Side-chain preferences at a helical site on Bsr5172

A lone tryptophan, the only one in the target sequence, lies amid the nonpolar side chains of a largely helical surface on the Bradyrhizobium protein Bsr5172. The binder considered here is a 77-residue minibinder with three helices.

Target sequence: MKPFQRLSHGDERTVVLQLKQSDTAELFDLLKYVGEHFTECADEYLRSGEHEMRTESTNLAAIAARHWLEINHQLIFKRPSGLKLPP

Starting binder: SSPEEARATERLYQARRRQRDYRESTPSPSEEELARYAAEVDAALDEFFRVSGDYSPELQEAIKEGYRLFPGFLPAA

Predicted complex (target, then binder):
Amino acid sequence: MKPFQRLSHGDERTVVLQLKQSDTAELFDLLKYVGEHFTECADEYLRSGEHEMRTESTNLAAIAARHWLEINHQLIFKRPSGLKLPP
Amino acid sequence: SSPEEARATERLYQARRRQRDYRESTPSPSEEELARYAAEVDAALDEFFRVSGDYSPELQEAIKEGYRLFPGFLPAA
Repeated sequence: MKPFQRLSHGDERTVVLQLKQSDTAELFDLLKYVGEHFTECADEYLRSGEHEMRTESTNLAAIAARHWLEINHQLIFKRPSGLKLPP
Repeated sequence: SSPEEARATERLYQARRRQRDYRESTPSPSEEELARYAAEVDAALDEFFRVSGDYSPELQEAIKEGYRLFPGFLPAA
């Protein structure tokens, strides 16, 4: 199975989406699945010595984690995670 | 946001900070302590959901499951 290919992420322009809460919950379920799946893949590739595939799987899992964390942060704190939070 | 929401989000932030700090500072973490920190995060989330009233039960559960997957996350300034 081919690894997922990613596009370059140099663009700083933003997009705003309006999602129903049920749609957001579904998105969280998908991000959880992606994160768990590629974490497991990375472990398997490490054991088999497939270092390039292990690195790619680790990167895909990290992407899922970052998006979950950003979305969750904006839902609860009502602002992008790039802002300073109270200590 | 209301003063109650602000207090709830601060409680959540501090619970997650303590959870992260414990995990990063403790090479052999205690399962009892890990459960205690997770329970504090869950309690802070439940209080936030209660005072906000804006979140469906389905979304509340998805958020809580994600906090279990990514314990101790604090966004950078």

All structures are computer models, and all effects on binding are predicted from them, not measured. At the outset, the binder's third helix lies against target Ala25, Phe28, Lys32 and Trp68, while its first two helices cover target Ile76 and Phe77. Each variant carries one or more swaps in the binder and is compared with the reference, the best design up to that point.

With p.Ala62Ile, predicted binding comes out weaker than for the reference. Binder Ala62, in the third helix, rests against target Ala25 and Phe28. The variant cannot be placed reliably on the target, which suggests that a branched side chain is hard to fit where a methyl group sat.

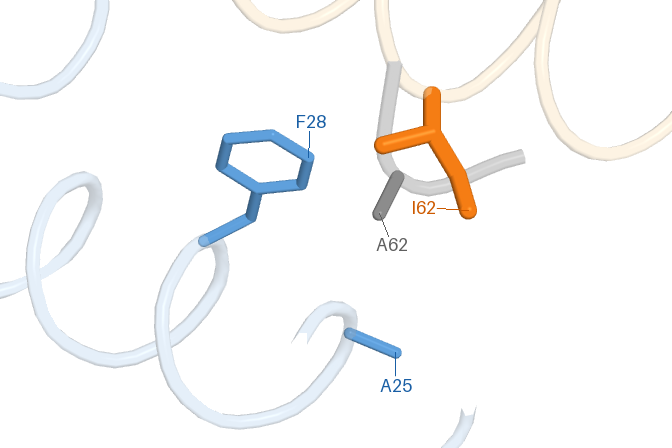
The p.Ala62Ile swap, with the old side chain in gray, the new one in orange, and target Ala25 and Phe28 in blue. Each close-up shows one of several predicted models, with close polar atoms joined by dashes; the description keeps to bonds found in a majority of the models.

Owing to p.Asp54Thr/p.Ala62Gln, the modelled complex weakens. In the reference, binder loop residue Asp54 forms a backbone hydrogen bond with target Gln21, but the variant has no dependable arrangement to inspect. Crowding at position 62 is again plausible, although the two swaps cannot be separated.

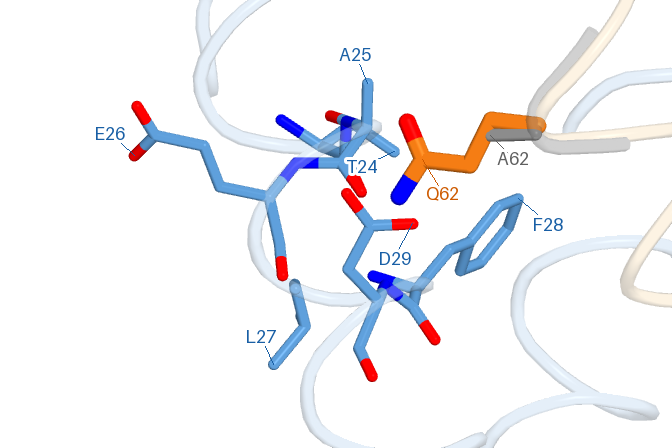
The p.Ala62Gln swap, laid onto the earlier pose, with target residues Thr24 to Asp29.

Following p.Leu69Phe, predicted binding is greatly enhanced. Binder Leu69, at the end of the third helix, contacts target Lys32 and Glu36, and phenylalanine keeps both while reaching Gly35. Glycine leaves a shallow hollow on a helix, which a flat ring probably covers better than leucine does. Elsewhere, binder Phe70 gains target Ala64 and binder Leu59 loses target Phe28. This variant becomes the reference.

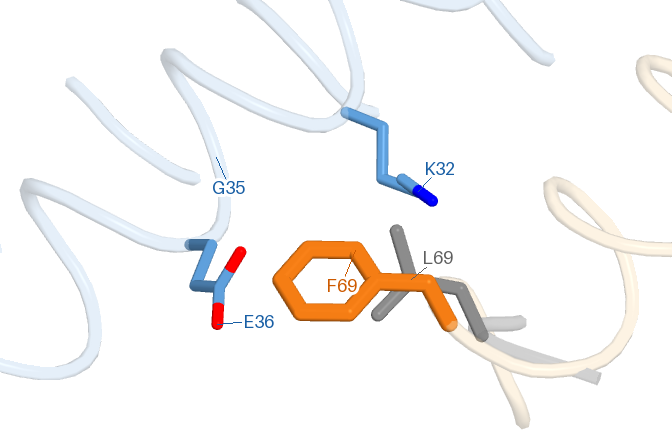
The p.Leu69Phe swap beside target Lys32, Gly35 and Glu36.

The p.Asp21Glu/p.Tyr55Phe variant is expected to gain affinity. Binder position 21, in the first helix, makes no lasting contact with either side chain. In the loop before the third helix, Tyr55 hydrogen bonds to the backbone of target Leu75, whereas Phe55 makes nonpolar contact with that leucine. This exchange is the likelier source of the gain, though it is not tested alone. Both swaps are carried forward.

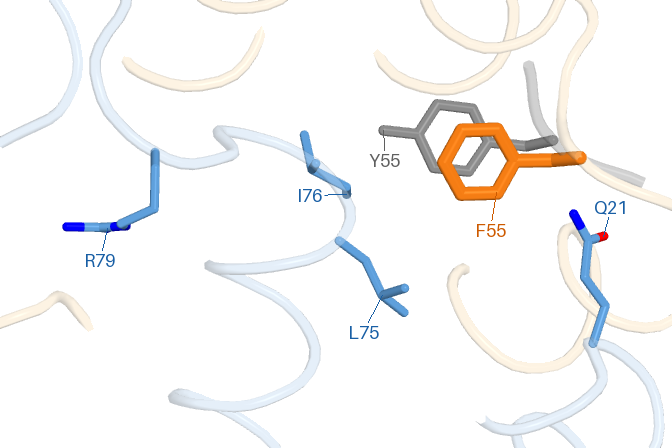
The p.Tyr55Phe swap with target Gln21, Leu75, Ile76 and Arg79.

For p.Tyr67Leu/p.Phe69Leu, the computed verdict is a severely impaired binder. Tyr67, in the binder's third helix, lies against target Trp68, Asn72 and Ile76 and hydrogen bonds to Asn72, which a leucine side chain cannot do. The second swap undoes the earlier gain at position 69. With both rings gone, no trustworthy placement emerges, and the share due to Tyr67 remains unknown.

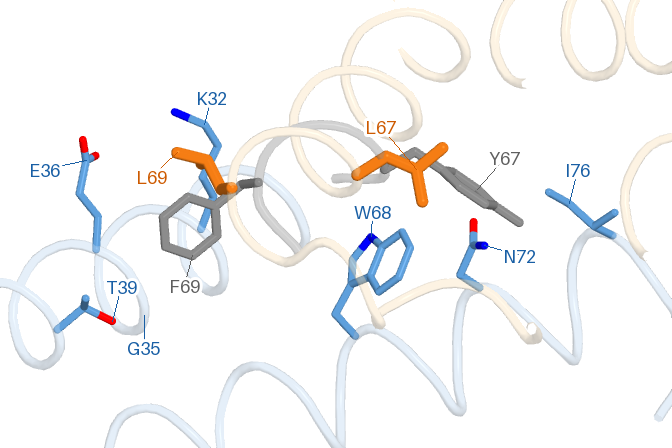
The p.Tyr67Leu/p.Phe69Leu swaps, laid onto the earlier pose, with target residues including Lys32, Gly35, Trp68 and Asn72.

It seems from the model that the p.Thr9Lys variant binds about as strongly as the reference. Either side chain at this first-helix position meets target Phe77, lysine presumably through its methylene groups. Contacts shift elsewhere, with binder Leu59 and Ile63 reaching target Leu75, but there is no net benefit and the swap is not retained.

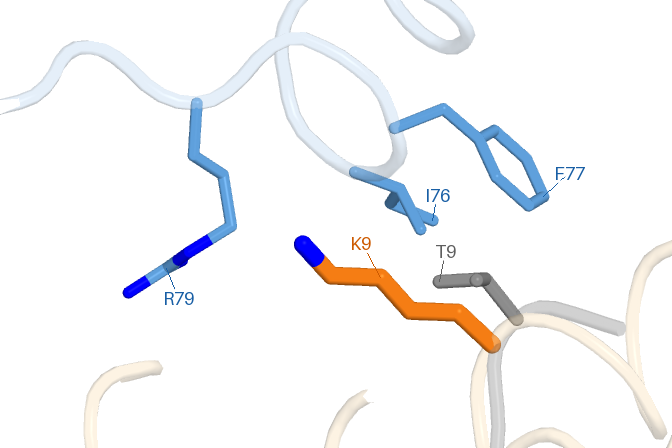
The p.Thr9Lys swap near target Ile76, Phe77 and Arg79.

With p.Pro71Ala, computed binding comes out about equal to the reference. Neither proline nor alanine at this point in the binder's C-terminal loop engages the target consistently, and the proline's rigidity appears dispensable. The reference is unchanged.

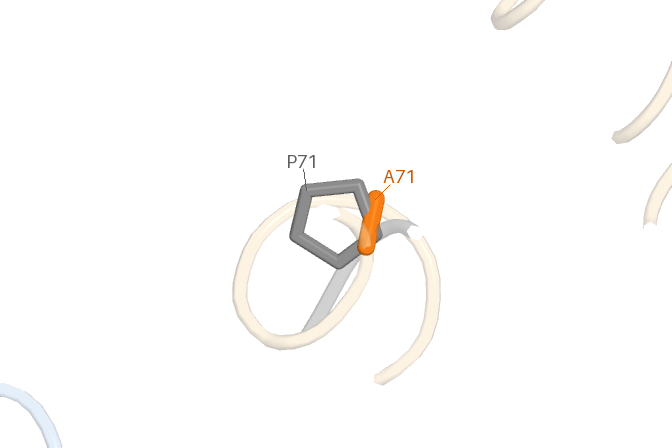
The p.Pro71Ala swap, with no target residue near enough to be drawn.

Owing to p.Thr9Lys/p.Arg23Tyr/p.Gly72Pro, the complex is predicted to strengthen. Binder Lys9 keeps the contact with target Phe77 and now hydrogen bonds to the backbone of Ile76. Binder position 23, also in the first helix, has no stable partner before or after. Pro72 grazes target Leu83 and may stiffen the terminal loop where glycine left it flexible. Binder Leu12, Ile63 and Phe70 also gain target Phe77, Leu75 and Leu31, respectively, while binder Tyr67 and Phe73 give up some packing. Since p.Thr9Lys alone is neutral, the gain seems to require at least one of its companions. All three enter the reference.

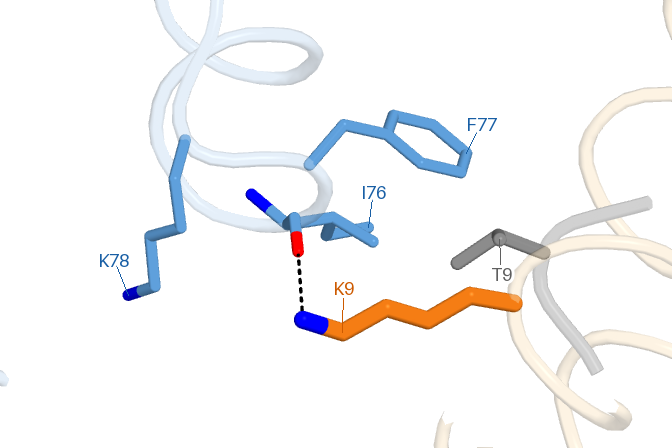
The p.Thr9Lys swap with target Ile76, Phe77 and Lys78.

Following p.Leu74Met, modelled binding is essentially unaltered. Leu74, in the binder's terminal loop, spans target Arg66 and Leu69 and the target loop from Leu83 to Leu85. Methionine keeps only Arg66 and Leu69, and the contacts do not explain why this costs so little. Leucine stays.

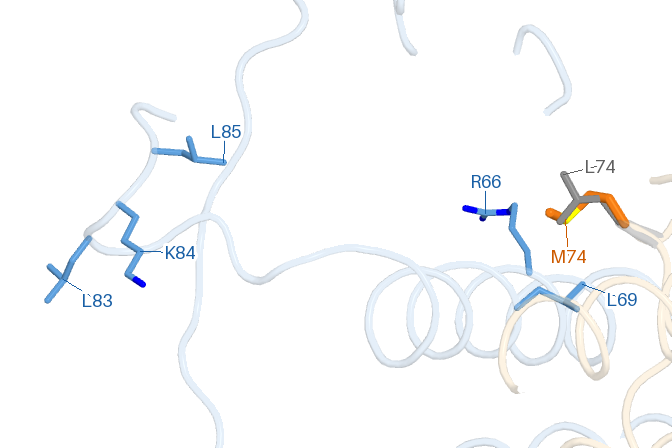
The p.Leu74Met swap among target Arg66, Leu69, Leu83, Lys84 and Leu85.

The p.Asp54Leu/p.Phe70Glu variant is expected to lose a great deal of affinity. Binder Phe70, just past the third helix, sits among target Leu31, Lys32, Ala64, Ala65 and Trp68. Burying a carboxylate in this mostly nonpolar patch should be costly, and the model finds no convincing complex. Replacing binder Asp54, beside target Gln21, may also contribute.

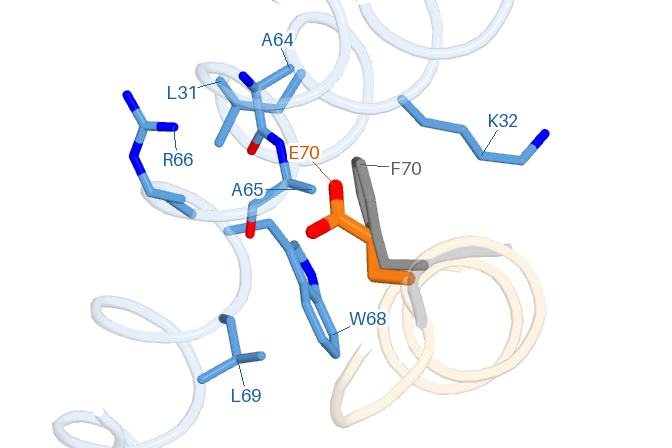
The p.Phe70Glu swap, laid onto the earlier pose, with target residues including Leu31, Ala64, Ala65 and Trp68.

For p.Phe55Tyr/p.Leu59Tyr, the predicted verdict is a much poorer binder. The first swap restores a hydroxyl next to target Leu75. The second puts a large ring on the third helix, where Leu59 fits against target Gln21, Thr24 and Ala25. The variant's position on the target is uncertain, but because earlier designs accommodate Tyr55, crowding at position 59 is the more probable cause.

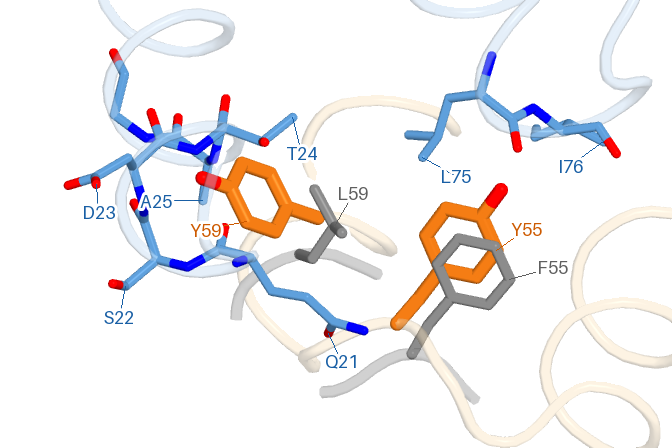
The p.Phe55Tyr/p.Leu59Tyr swaps, laid onto the earlier pose, with target residues including Gln21, Thr24, Ala25 and Leu75.

It seems from the prediction that the p.Leu45Glu/p.Ala62Leu/p.Leu74Val variant binds far less strongly than the reference. Binder position 45, in the second helix, loses a marginal contact with target Ile76. Val74 abandons all of leucine's partners and merely brushes target Thr39. Leu62 still meets target Ala25 and Phe28, but the binder shifts: its Ser56 loses a hydrogen bond to target Gln21, while its Arg16 and Ile63 form new ones to target Asn72. The extra bulk at position 62 may displace the helix, though no single swap can be blamed.

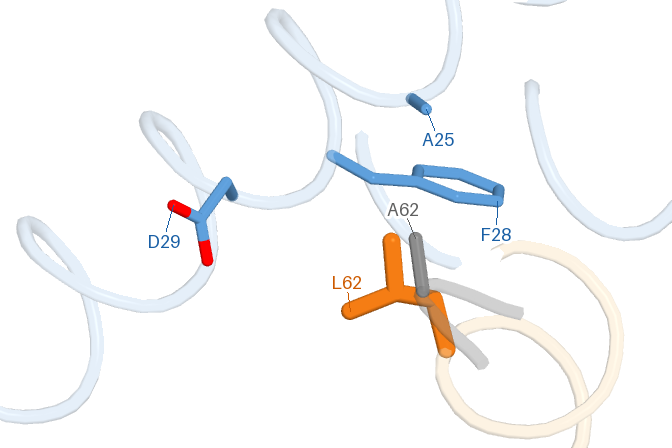
The p.Ala62Leu swap beside target Ala25, Phe28 and Asp29.

With p.Asp54Ile/p.Tyr67Asn/p.Leu74Ile, predicted binding comes out far weaker than for the reference. No reliable geometry results, so interpretation rests on the old contacts. Asparagine is probably too short to replace Tyr67 against target Trp68, Asn72 and Ile76. The β-branched isoleucines may also disturb the binder loops that meet target Gln21 and Leu69.

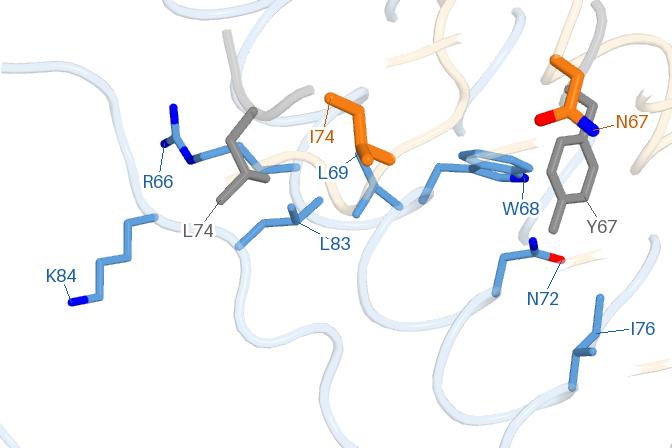
The p.Tyr67Asn/p.Leu74Ile swaps, laid onto the earlier pose, with target residues including Arg66, Trp68, Asn72 and Leu83.

Owing to p.Pro72Ile, the computed complex weakens. The proline's faint contact with target Leu83 disappears, and binder Pro75 parts from target Ala62 and Ala65, although binder Tyr67 regains packing against target Asn72. Pro72 thus seems to matter more for shaping the loop than for touching the target.

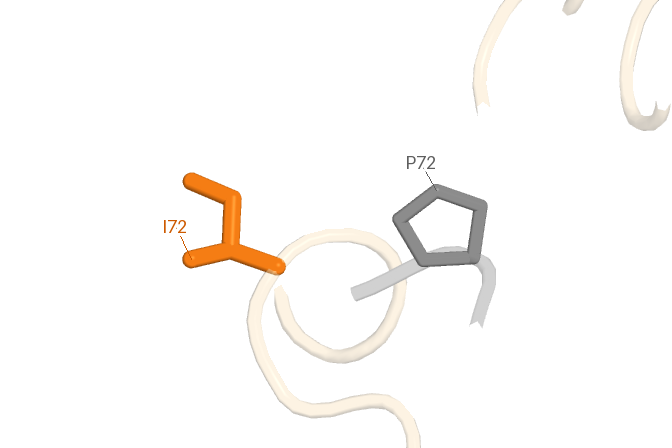
The p.Pro72Ile swap, with the old binder laid onto the new pose and no target residue near enough to be drawn.

Following p.Pro71Phe/p.Phe73Ile, predicted binding is reduced. Both original loop residues only skim the target, around Leu69. Phe71 finds no regular partner, whereas Ile73 settles against target Ala61 and Ala65. Binder Pro75 again loses target Ala62 and Ala65, so the loop may be trading its arrangement for a less favorable one.

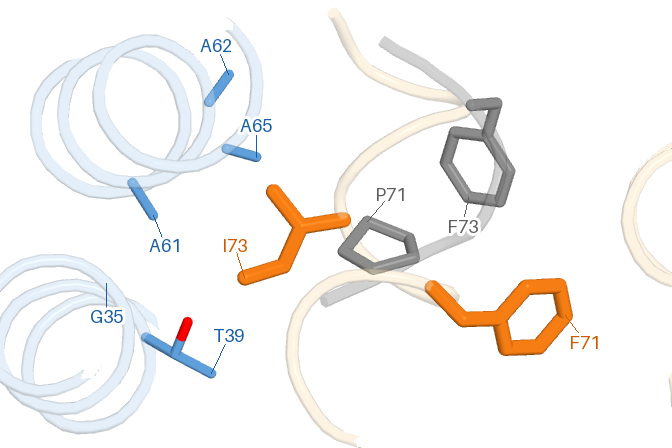
The p.Pro71Phe/p.Phe73Ile swaps, with the old binder laid onto the new pose, near target Gly35, Thr39, Ala61, Ala62 and Ala65.

The p.Pro71Ala/p.Pro75Glu variant is expected to keep roughly the affinity of the reference. Ala71 has no persistent contact, and Glu75 leaves target Ala62 and Ala65 for a light touch on Leu69. Binder Phe73 moves onto target Ala61, Ala62 and Ala65, and its ring may compensate for the missing proline. Neither swap is retained.

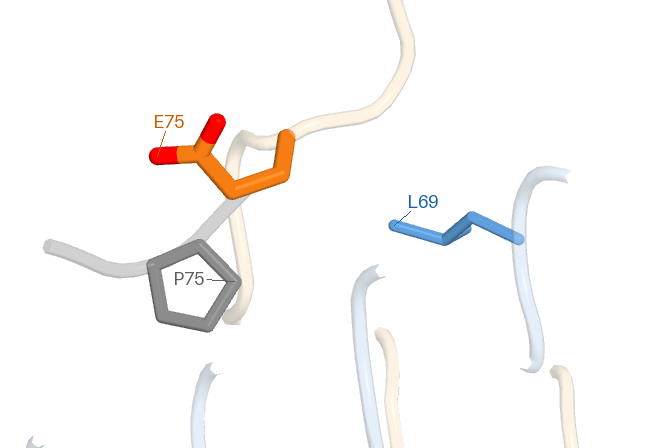
The p.Pro75Glu swap, with the old binder laid onto the new pose, beside target Leu69.

The best design overall is p.Thr9Lys/p.Asp21Glu/p.Arg23Tyr/p.Tyr55Phe/p.Leu69Phe/p.Gly72Pro. It is predicted to bind far better than the starting binder, and its interface is modelled with confidence.

Final binder: SSPEEARAKERLYQARRRQREYYESTPSPSEEELARYAAEVDAALDEFFRVSGDFSPELQEAIKEGYRFFPPFLPAA

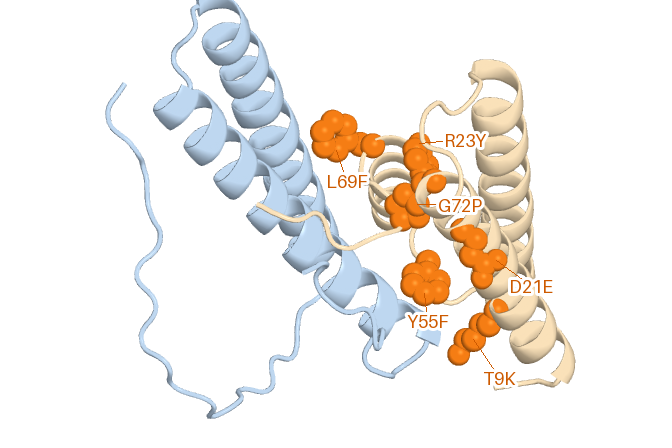
The whole final complex, with the target in pale blue, the binder in pale orange, and side chains that differ from the start as orange spheres.

Against this target, the predictions favor an aromatic cluster at the end of the binder's third helix. The clearest case is Phe69 over target Gly35. Combined swaps also support keeping Tyr67 beside target Trp68 and Asn72, and Phe70 in the adjoining nonpolar patch. Earlier in that helix, the close approach to target Ala25 suits leucine at position 59 and a small alanine at position 62. Binder Lys9, Leu12, Tyr13, Phe48 and Phe55 cover target Leu75 to Phe77, while binder Asp54 and Ser56 hydrogen bond to target Gln21. In the terminal loop, the models prefer proline at position 72, accept leucine or methionine at position 74, and tolerate alanine at position 71. They argue against added bulk at position 62 and, less directly, against a large ring at 59, a charge at 70, or the loss of the ring at 67.